Designing a minibinder against a DUF3304 protein

A leucine on a loop of the target sits among side chains from two helices of the starting binder, in a site that also offers tyrosine rings and positive charges. The target is a DUF3304 domain-containing protein from Betaproteobacteria, and the binder is a helical miniprotein of 88 residues. Every structure and outcome here is computed, and none has been tested at the bench.

Target sequence: MKWIIYLGAALLLSGCAFKARQVEEAGPGPTSIAQVGIVNHTGKYIYSASVDGAGGANMARWGAGGPEVCCASIPRAWYPGMMVLVRWDMPDGLKHTIKEKMVEVEKYDETGSIYIHFFPNDEVRVVVSIYPGYSTAHPIRHYGKPKDPNS

Starting binder: NPVPLDEEAEDAIQDIYWGLAGIRDDRATQSEKEVKALTEAILQRGEATPEEIARLRAFYDEVKDDPDMAQMKAELEDALEVLRRLAQ

Structure prediction before any mutation:
Amino acid sequence: MKWIIYLGAALLLSGCAFKARQVEEAGPGPTSIAQVGIVNHTGKYIYSASVDGAGGANMARWGAGGPEVCCASIPRAWYPGMMVLVRWDMPDGLKHTIKEKMVEVEKYDETGSIYIHFFPNDEVRVVVSIYPGYSTAHPIRHYGKPKDPNS
Amino acid sequence: NPVPLDEEAEDAIQDIYWGLAGIRDDRATQSEKEVKALTEAILQRGEATPEEIARLRAFYDEVKDDPDMAQMKAELEDALEVLRRLAQ
């Protein structure tokens, strides 16, 4: 009786911990906290934008920001096929327009803040950088408002 | 004479509208509420009257020295410049 109870308890604890650890090891490894920034390469207002539910800041047309809203969680080491869900509201006239897209995160060698770059025709790029979106050292260059067509 | 909006003017005025639409009604100043409604009406009609443009300029003057309104100041400058060019 006592020996059966002890063996059963030990097996249950090992089994539960073993299964739980196996399921949780499907992740990408150690993570880092990242603030969320937005860079808007479009002539339309971004009312809000998020990465995997983190964010919610706005961005004026043609605007570029720094790290403004905490916090996303990103792997310390980038891996091929690293995907995030970008969700954003780009109003059309007076109406909210909610969109979302699974976007591959571009390769980064060091952690930093995560930046969502919006381009015309719902093109979205996601990068990680220690430099704000308006910096010339940022991985994707921000040019601002396009020049006059006649220039 | 009313100023018909082109696409650039519409986009500029939409920035102002949506920037103000993010402010809770119980925290918005009277001026913020008025300009939100004004920009909504301008966008619905597709044109801005001289009186409406004057109200936008008055709001610019109210916010231009407020460091917490720097983005709104920039949006107002852009919209007023586009409207000025269209009114020529």

That leucine is the target's Leu94. The binder's Trp18 lies against it and against target Tyr45, Tyr47, Pro91, Lys95 and His96, and hydrogen-bonds to the backbone of target Gly93. Each round alters the template, meaning the best design so far. Residues belong to the binder unless marked as the target's.

Round 1. Gly19 to Leu in helix 1 comes with Gln71 to Ser and Glu75 to Lys in helix 4. All three original residues graze target Tyr45. The set is predicted to be very harmful, and the binder has no reliable placement. Crowding at position 19 or added positive charge could be responsible.

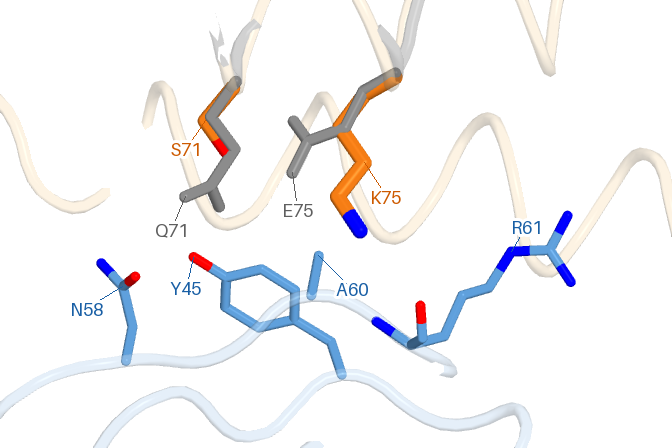
Gln71 to Ser and Glu75 to Lys, overlaid on the template's pose near target Tyr45, Asn58, Ala60 and Arg61, with old side chains gray, new ones orange and target residues blue. Dashes in these pictures mark polar contacts in a single prediction; the text follows the consensus of the predictions, so the two can differ.

Round 2. Asp15 to Gln alters a helix 1 residue that rests on target Tyr45 and Arg61 and hydrogen-bonds to the arginine's backbone. The modelled interaction gets stronger, and this becomes the template. Gln15 keeps that bond and lies against target Ala60 and Arg61, while Glu7 gains a salt bridge to target Lys44. A longer, neutral amide may fit this spot better.

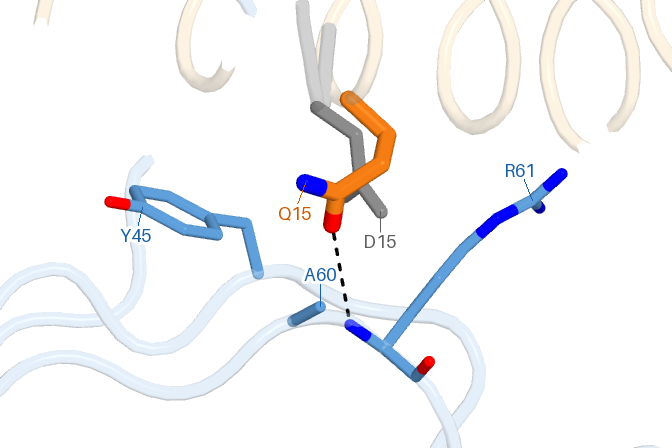
Asp15 to Gln beside target Tyr45, Ala60 and Arg61.

Round 3. Tyr17 to Pro replaces a helix 1 ring that leans on target Leu94. The variant is expected to be a much weaker binder, and no dependable pose emerges. Proline removes the aromatic surface and, lacking a backbone NH, probably distorts the helix beside Trp18.

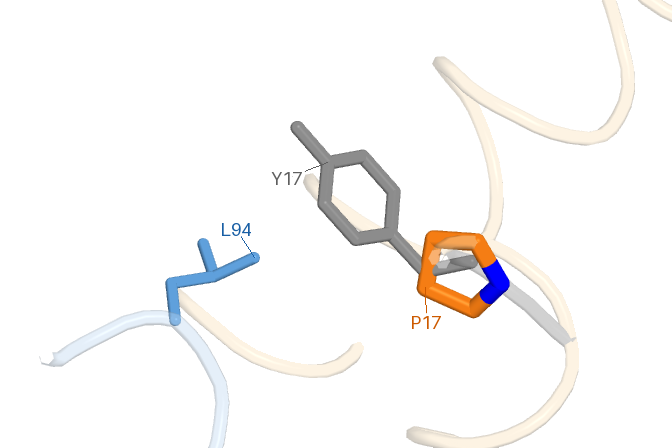
Tyr17 to Pro, overlaid on the template's pose beside target Leu94.

Round 4. Asp78 to Met changes a helix 4 acid that forms salt bridges with target Arg61 and Lys145. The result is far inferior by the score. Methionine only brushes those residues, suggesting that this basic patch needs an opposing charge.

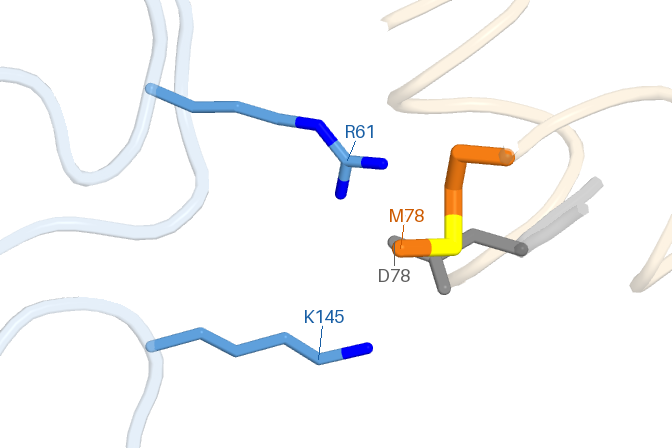
Asp78 to Met near target Arg61 and Lys145.

Round 5. The substitutions are Glu10 to Arg, Asp11 to Glu, Gln15 to Asp and Lys33 to Arg. Glu10 sits near target Asp92, Asp11 pairs with target Lys44, Gln15 bonds to target Arg61's backbone, and Lys33 has no steady partner. The modelled interaction gets much weaker. Arg10, Glu11 and Asp15 all form salt bridges with those respective neighbours, but the backbone bond disappears, as does Glu75's bridge to target Arg61. These losses may outweigh the new charge pairs.

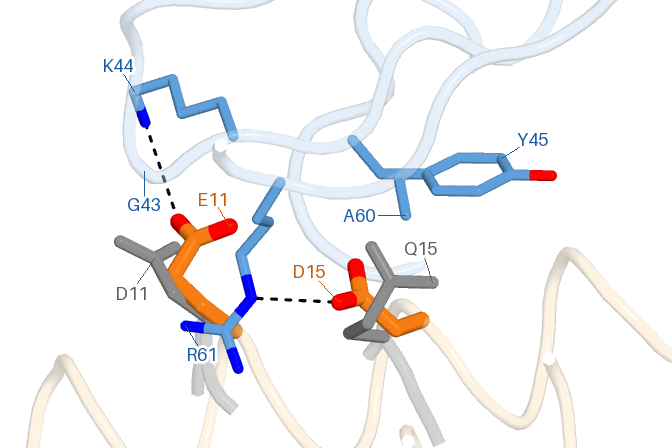
Asp11 to Glu and Gln15 to Asp near target Lys44, Tyr45 and Arg61.

Round 6. Gln15 to Ile, Gln44 to Pro, Glu75 to Asn and Asp78 to Phe come together. Gln44 touches target Leu94, and the others engage target Arg61. The combination is expected to hurt badly and yields no trustworthy pose. Removing the arginine's polar partners and putting proline into helix 2 are both plausible causes.

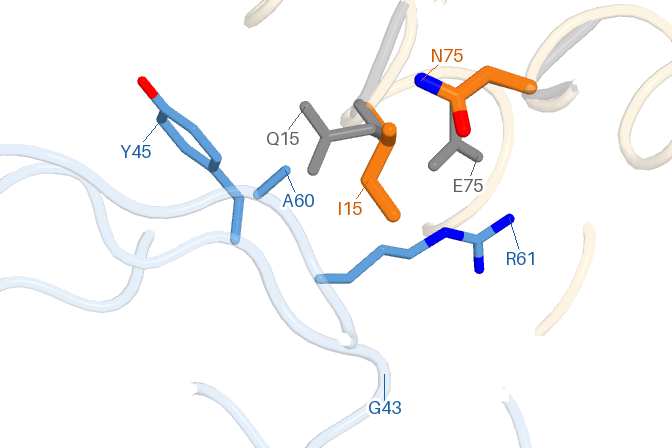
Gln15 to Ile and Glu75 to Asn, overlaid on the template's pose near target Tyr45, Ala60 and Arg61.

Round 7. Glu7 to Tyr exchanges an acid early in helix 1 that pairs with target Lys44. It is predicted to be very harmful. The tyrosine finds no lasting contact, so the lost charge attraction probably matters in this template.

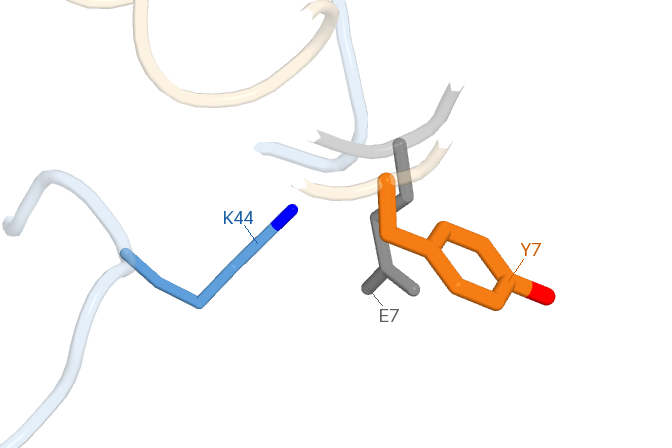
Glu7 to Tyr near target Lys44.

Round 8. Gln14 to Val accompanies Gln71 to Leu and Glu75 to Leu. Gln14, in helix 1, hydrogen-bonds to the backbone of target Pro91 and Gly93, Gln71 grazes target Ala60, and Glu75 pairs with target Arg61. The variant is superior by the score and becomes the template. The pose shifts: Val14 rests on target Gly93, Leu75 meets target Ala60, and Glu8 gains salt bridges to target Arg61 and Lys145. The new seating may repay the lost polar bonds, though no single substitution can be credited.

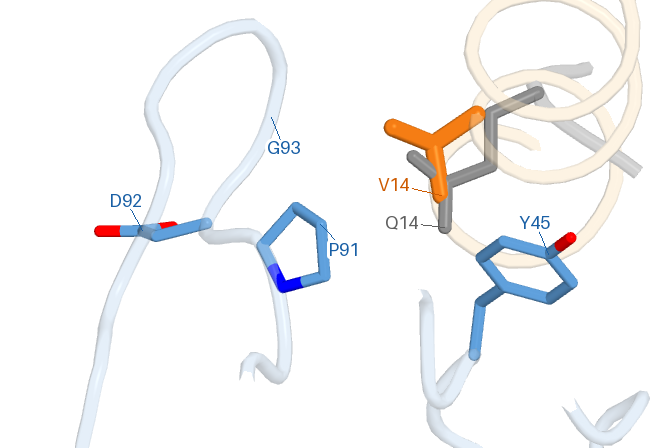
Gln14 to Val near target Tyr45, Pro91, Asp92 and Gly93.

Round 9. Gln15 to Asp is made alone, where glutamine touches target Tyr45 and bonds to target Arg61's backbone. The modelled interaction gets much weaker. Aspartate trades that bond for a salt bridge to the same arginine, the pose moves, and Glu7 and Glu8 lose their bridges to target Lys44 and Arg61, respectively. One new charge pair apparently unsettles its neighbours.

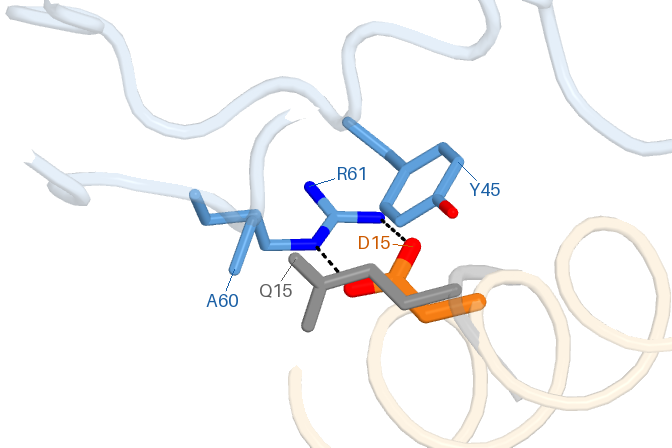
Gln15 to Asp beside target Tyr45, Ala60 and Arg61.

Round 10. This round combines Gln15 to Val, Trp18 to Glu, Ile23 to Phe and Val82 to Tyr. Gln15 and Trp18 both lie against target Tyr45, loop residue Ile23 has no steady contact, and Val82 skims target Arg61 and Lys145. A much weaker binder is expected, with no reliable placement. Exchanging the broad tryptophan ring for an acid is a likely contributor, as is losing the glutamine amide.

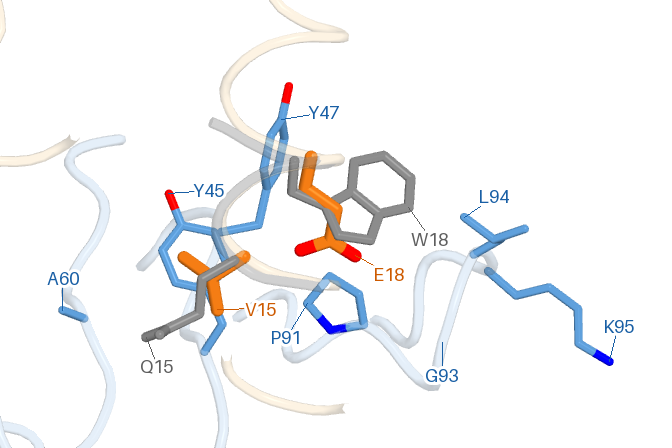
Trp18 to Glu and Gln15 to Val, overlaid on the template's pose near target Tyr45, Tyr47, Ala60 and Leu94.

Round 11. Trp18 to Lys, Ile23 to Asp and Asp78 to Leu alter the ring beside target Leu94, the free loop position and an acid paired with target Arg61. Together they are predicted to be very harmful, leaving the pose uncertain. Lysine probably cannot replace a flat aromatic surface, and leucine cannot form a salt bridge.

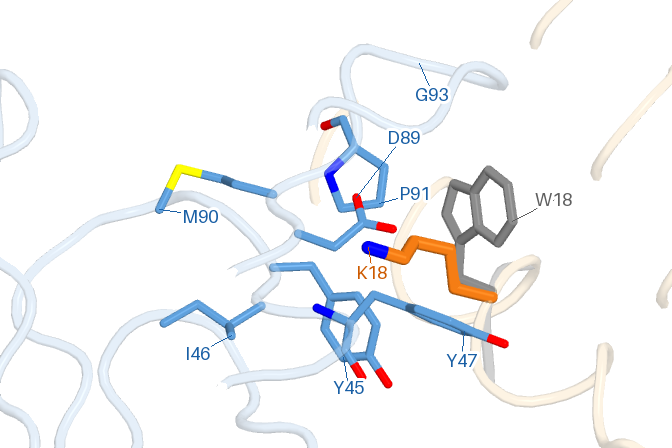
Trp18 to Lys, overlaid on the template's pose near target Tyr45, Tyr47, Pro91 and Gly93.

Round 12. Trp18 to Ala joins Gly22 to Glu, Ile23 to Glu and Arg27 to Gly. Trp18 lies against target Tyr47, which Gly22 just reaches, while the two loop residues lack steady partners. The design is far inferior by the score and finds no convincing pose. Alanine would leave the tryptophan's space mostly empty, although the other substitutions may contribute.

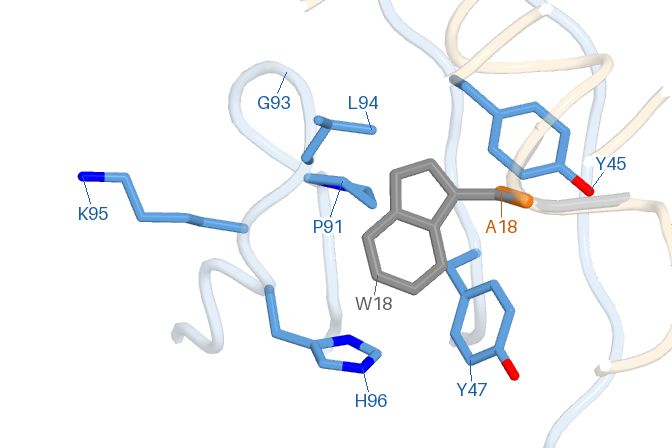
Trp18 to Ala, overlaid on the template's pose near target Tyr45, Tyr47, Leu94 and His96.

Round 13. The substitutions are Glu7 to Trp, Arg24 to Tyr, Glu40 to Ile and Met69 to Gln. Glu7 pairs with target Lys44, Glu40 in helix 2 touches target Leu94, and the others sit in loops without steady contacts. The set is expected to hurt greatly. Trp7 rests on target Gly43, and Ile40 still meets target Leu94, but Gln44 loses that contact. Removing the acid at position 7 may again be costly.

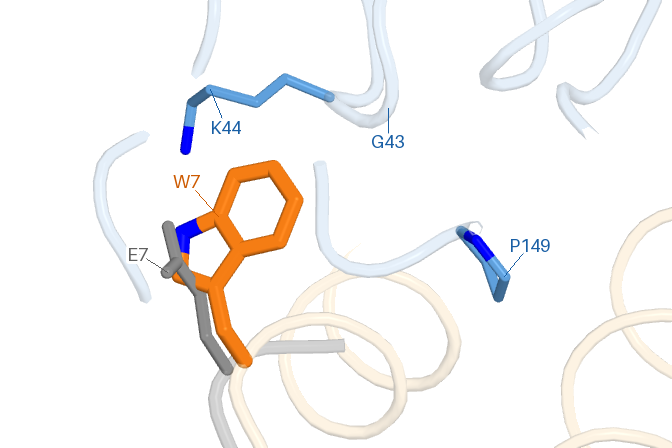
Glu7 to Trp near target Gly43, Lys44 and Pro149.

Round 14. Gln15 to Met puts a side chain of similar size where glutamine meets target Tyr45 and Arg61. The variant is expected to be a much weaker binder and cannot be placed with confidence. This suggests that glutamine's hydrogen-bonding amide matters beyond its length.

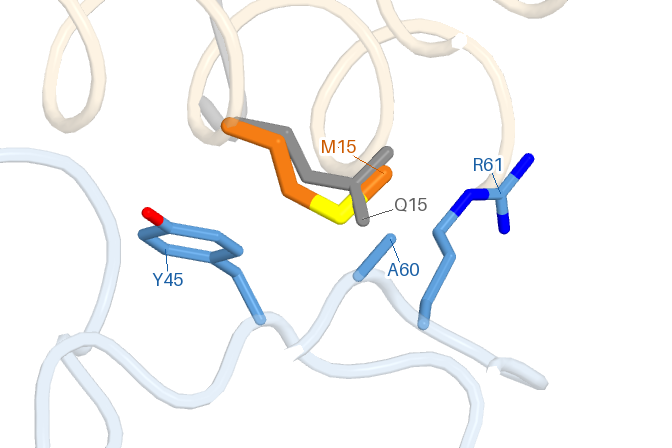
Gln15 to Met beside target Tyr45, Ala60 and Arg61.

Round 15. Asp11 to Glu comes with Ile23 to Lys, Ala28 to Ser and Leu71 to Asn. Asp11 pairs with target Lys44, Leu71 grazes target Asn58 and Ala60, and the loop residues have no regular partners. The set is predicted to be helpful and gives the new template. Glu11 keeps the salt bridge and adds a hydrogen bond to target Tyr45's backbone, while the other new residues make no steady contact. Its extra reach is a plausible but unisolated cause, and may offset Glu7 losing its bridge to target Lys44.

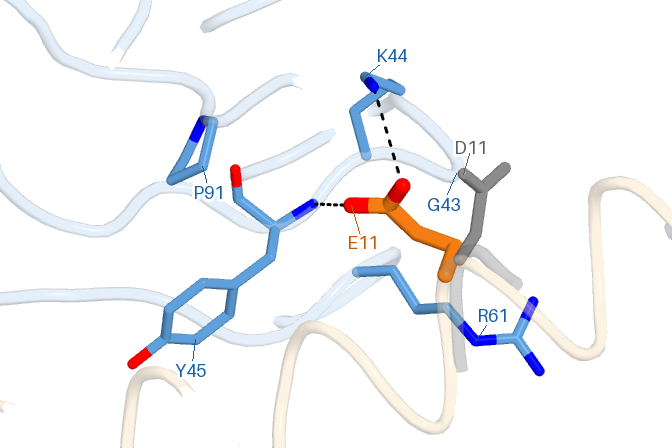
Asp11 to Glu near target Lys44, Tyr45 and Arg61.

Round 16. Gln15 to Glu, Leu75 to Ile and Arg85 to Ser are combined. Gln15 bonds to target Arg61's backbone, Leu75 now only brushes target Ala60, and Arg85 sits near the like charge of target Lys145. The modelled interaction gets weaker. Glu15 swaps the backbone bond for a salt bridge, Glu8 loses its hold on target Arg61, and Ile75 and Ser85 make no lasting contact. As in round 9, an acid at position 15 may compete with Glu8.

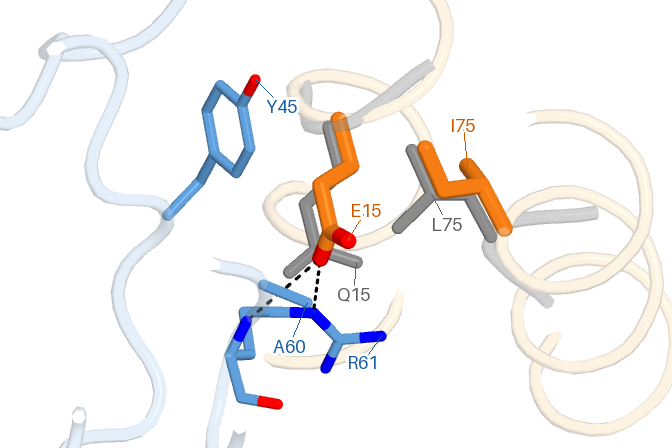
Gln15 to Glu and Leu75 to Ile near target Tyr45, Ala60 and Arg61.

Round 17. Glu8 to Phe, Tyr17 to Arg and Leu75 to Ile replace the acid bridging target Arg61 and Lys145, a ring on target Leu94 and a light contact with target Ala60. The result is far inferior by the score, with no dependable pose. Lost charge pairing and poorer cover for the target's leucine could both contribute.

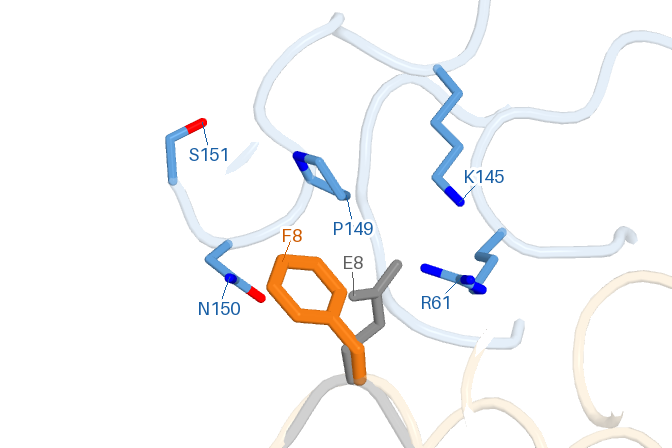
Glu8 to Phe, overlaid on the template's pose near target Arg61 and Lys145.

The best design overall comes from round 15 and is expected to be a much stronger binder than the start. It carries Asp11 to Glu, Gln14 to Val, Asp15 to Gln, Ile23 to Lys, Ala28 to Ser, Gln71 to Asn and Glu75 to Leu.

Final binder: NPVPLDEEAEEAIVQIYWGLAGKRDDRSTQSEKEVKALTEAILQRGEATPEEIARLRAFYDEVKDDPDMANMKALLEDALEVLRRLAQ

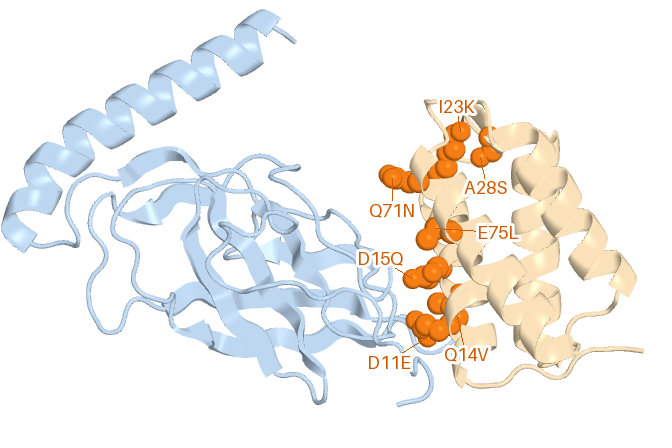
The whole final complex, with the target pale blue, the binder pale orange and side chains that differ from the start as orange spheres.

The predictions favor an interface carried by helix 1, with tryptophan at position 18 against the target's tyrosines and its loop from Pro91 to His96. Every design lacking that ring loses its pose, though each has other substitutions too. Tyr17, Glu40, Leu43 and Gln44 surround target Leu94, and Val14 rests on target Gly93. At position 15 the preference is for neutral, polar glutamine bonded to the backbone of target Arg61.

Around this core, the predictions favor acids facing the target's positive charges: Glu8 and Asp78 toward target Arg61 and Lys145, and Glu11 toward target Lys44. Glu7 appears worth keeping, although its bridge is absent from the final model. They disfavor replacing these acids with hydrophobic or aromatic residues, putting proline in a contacting helix, and placing either an acid or a hydrophobic side chain at position 15, even when the acid makes a new salt bridge.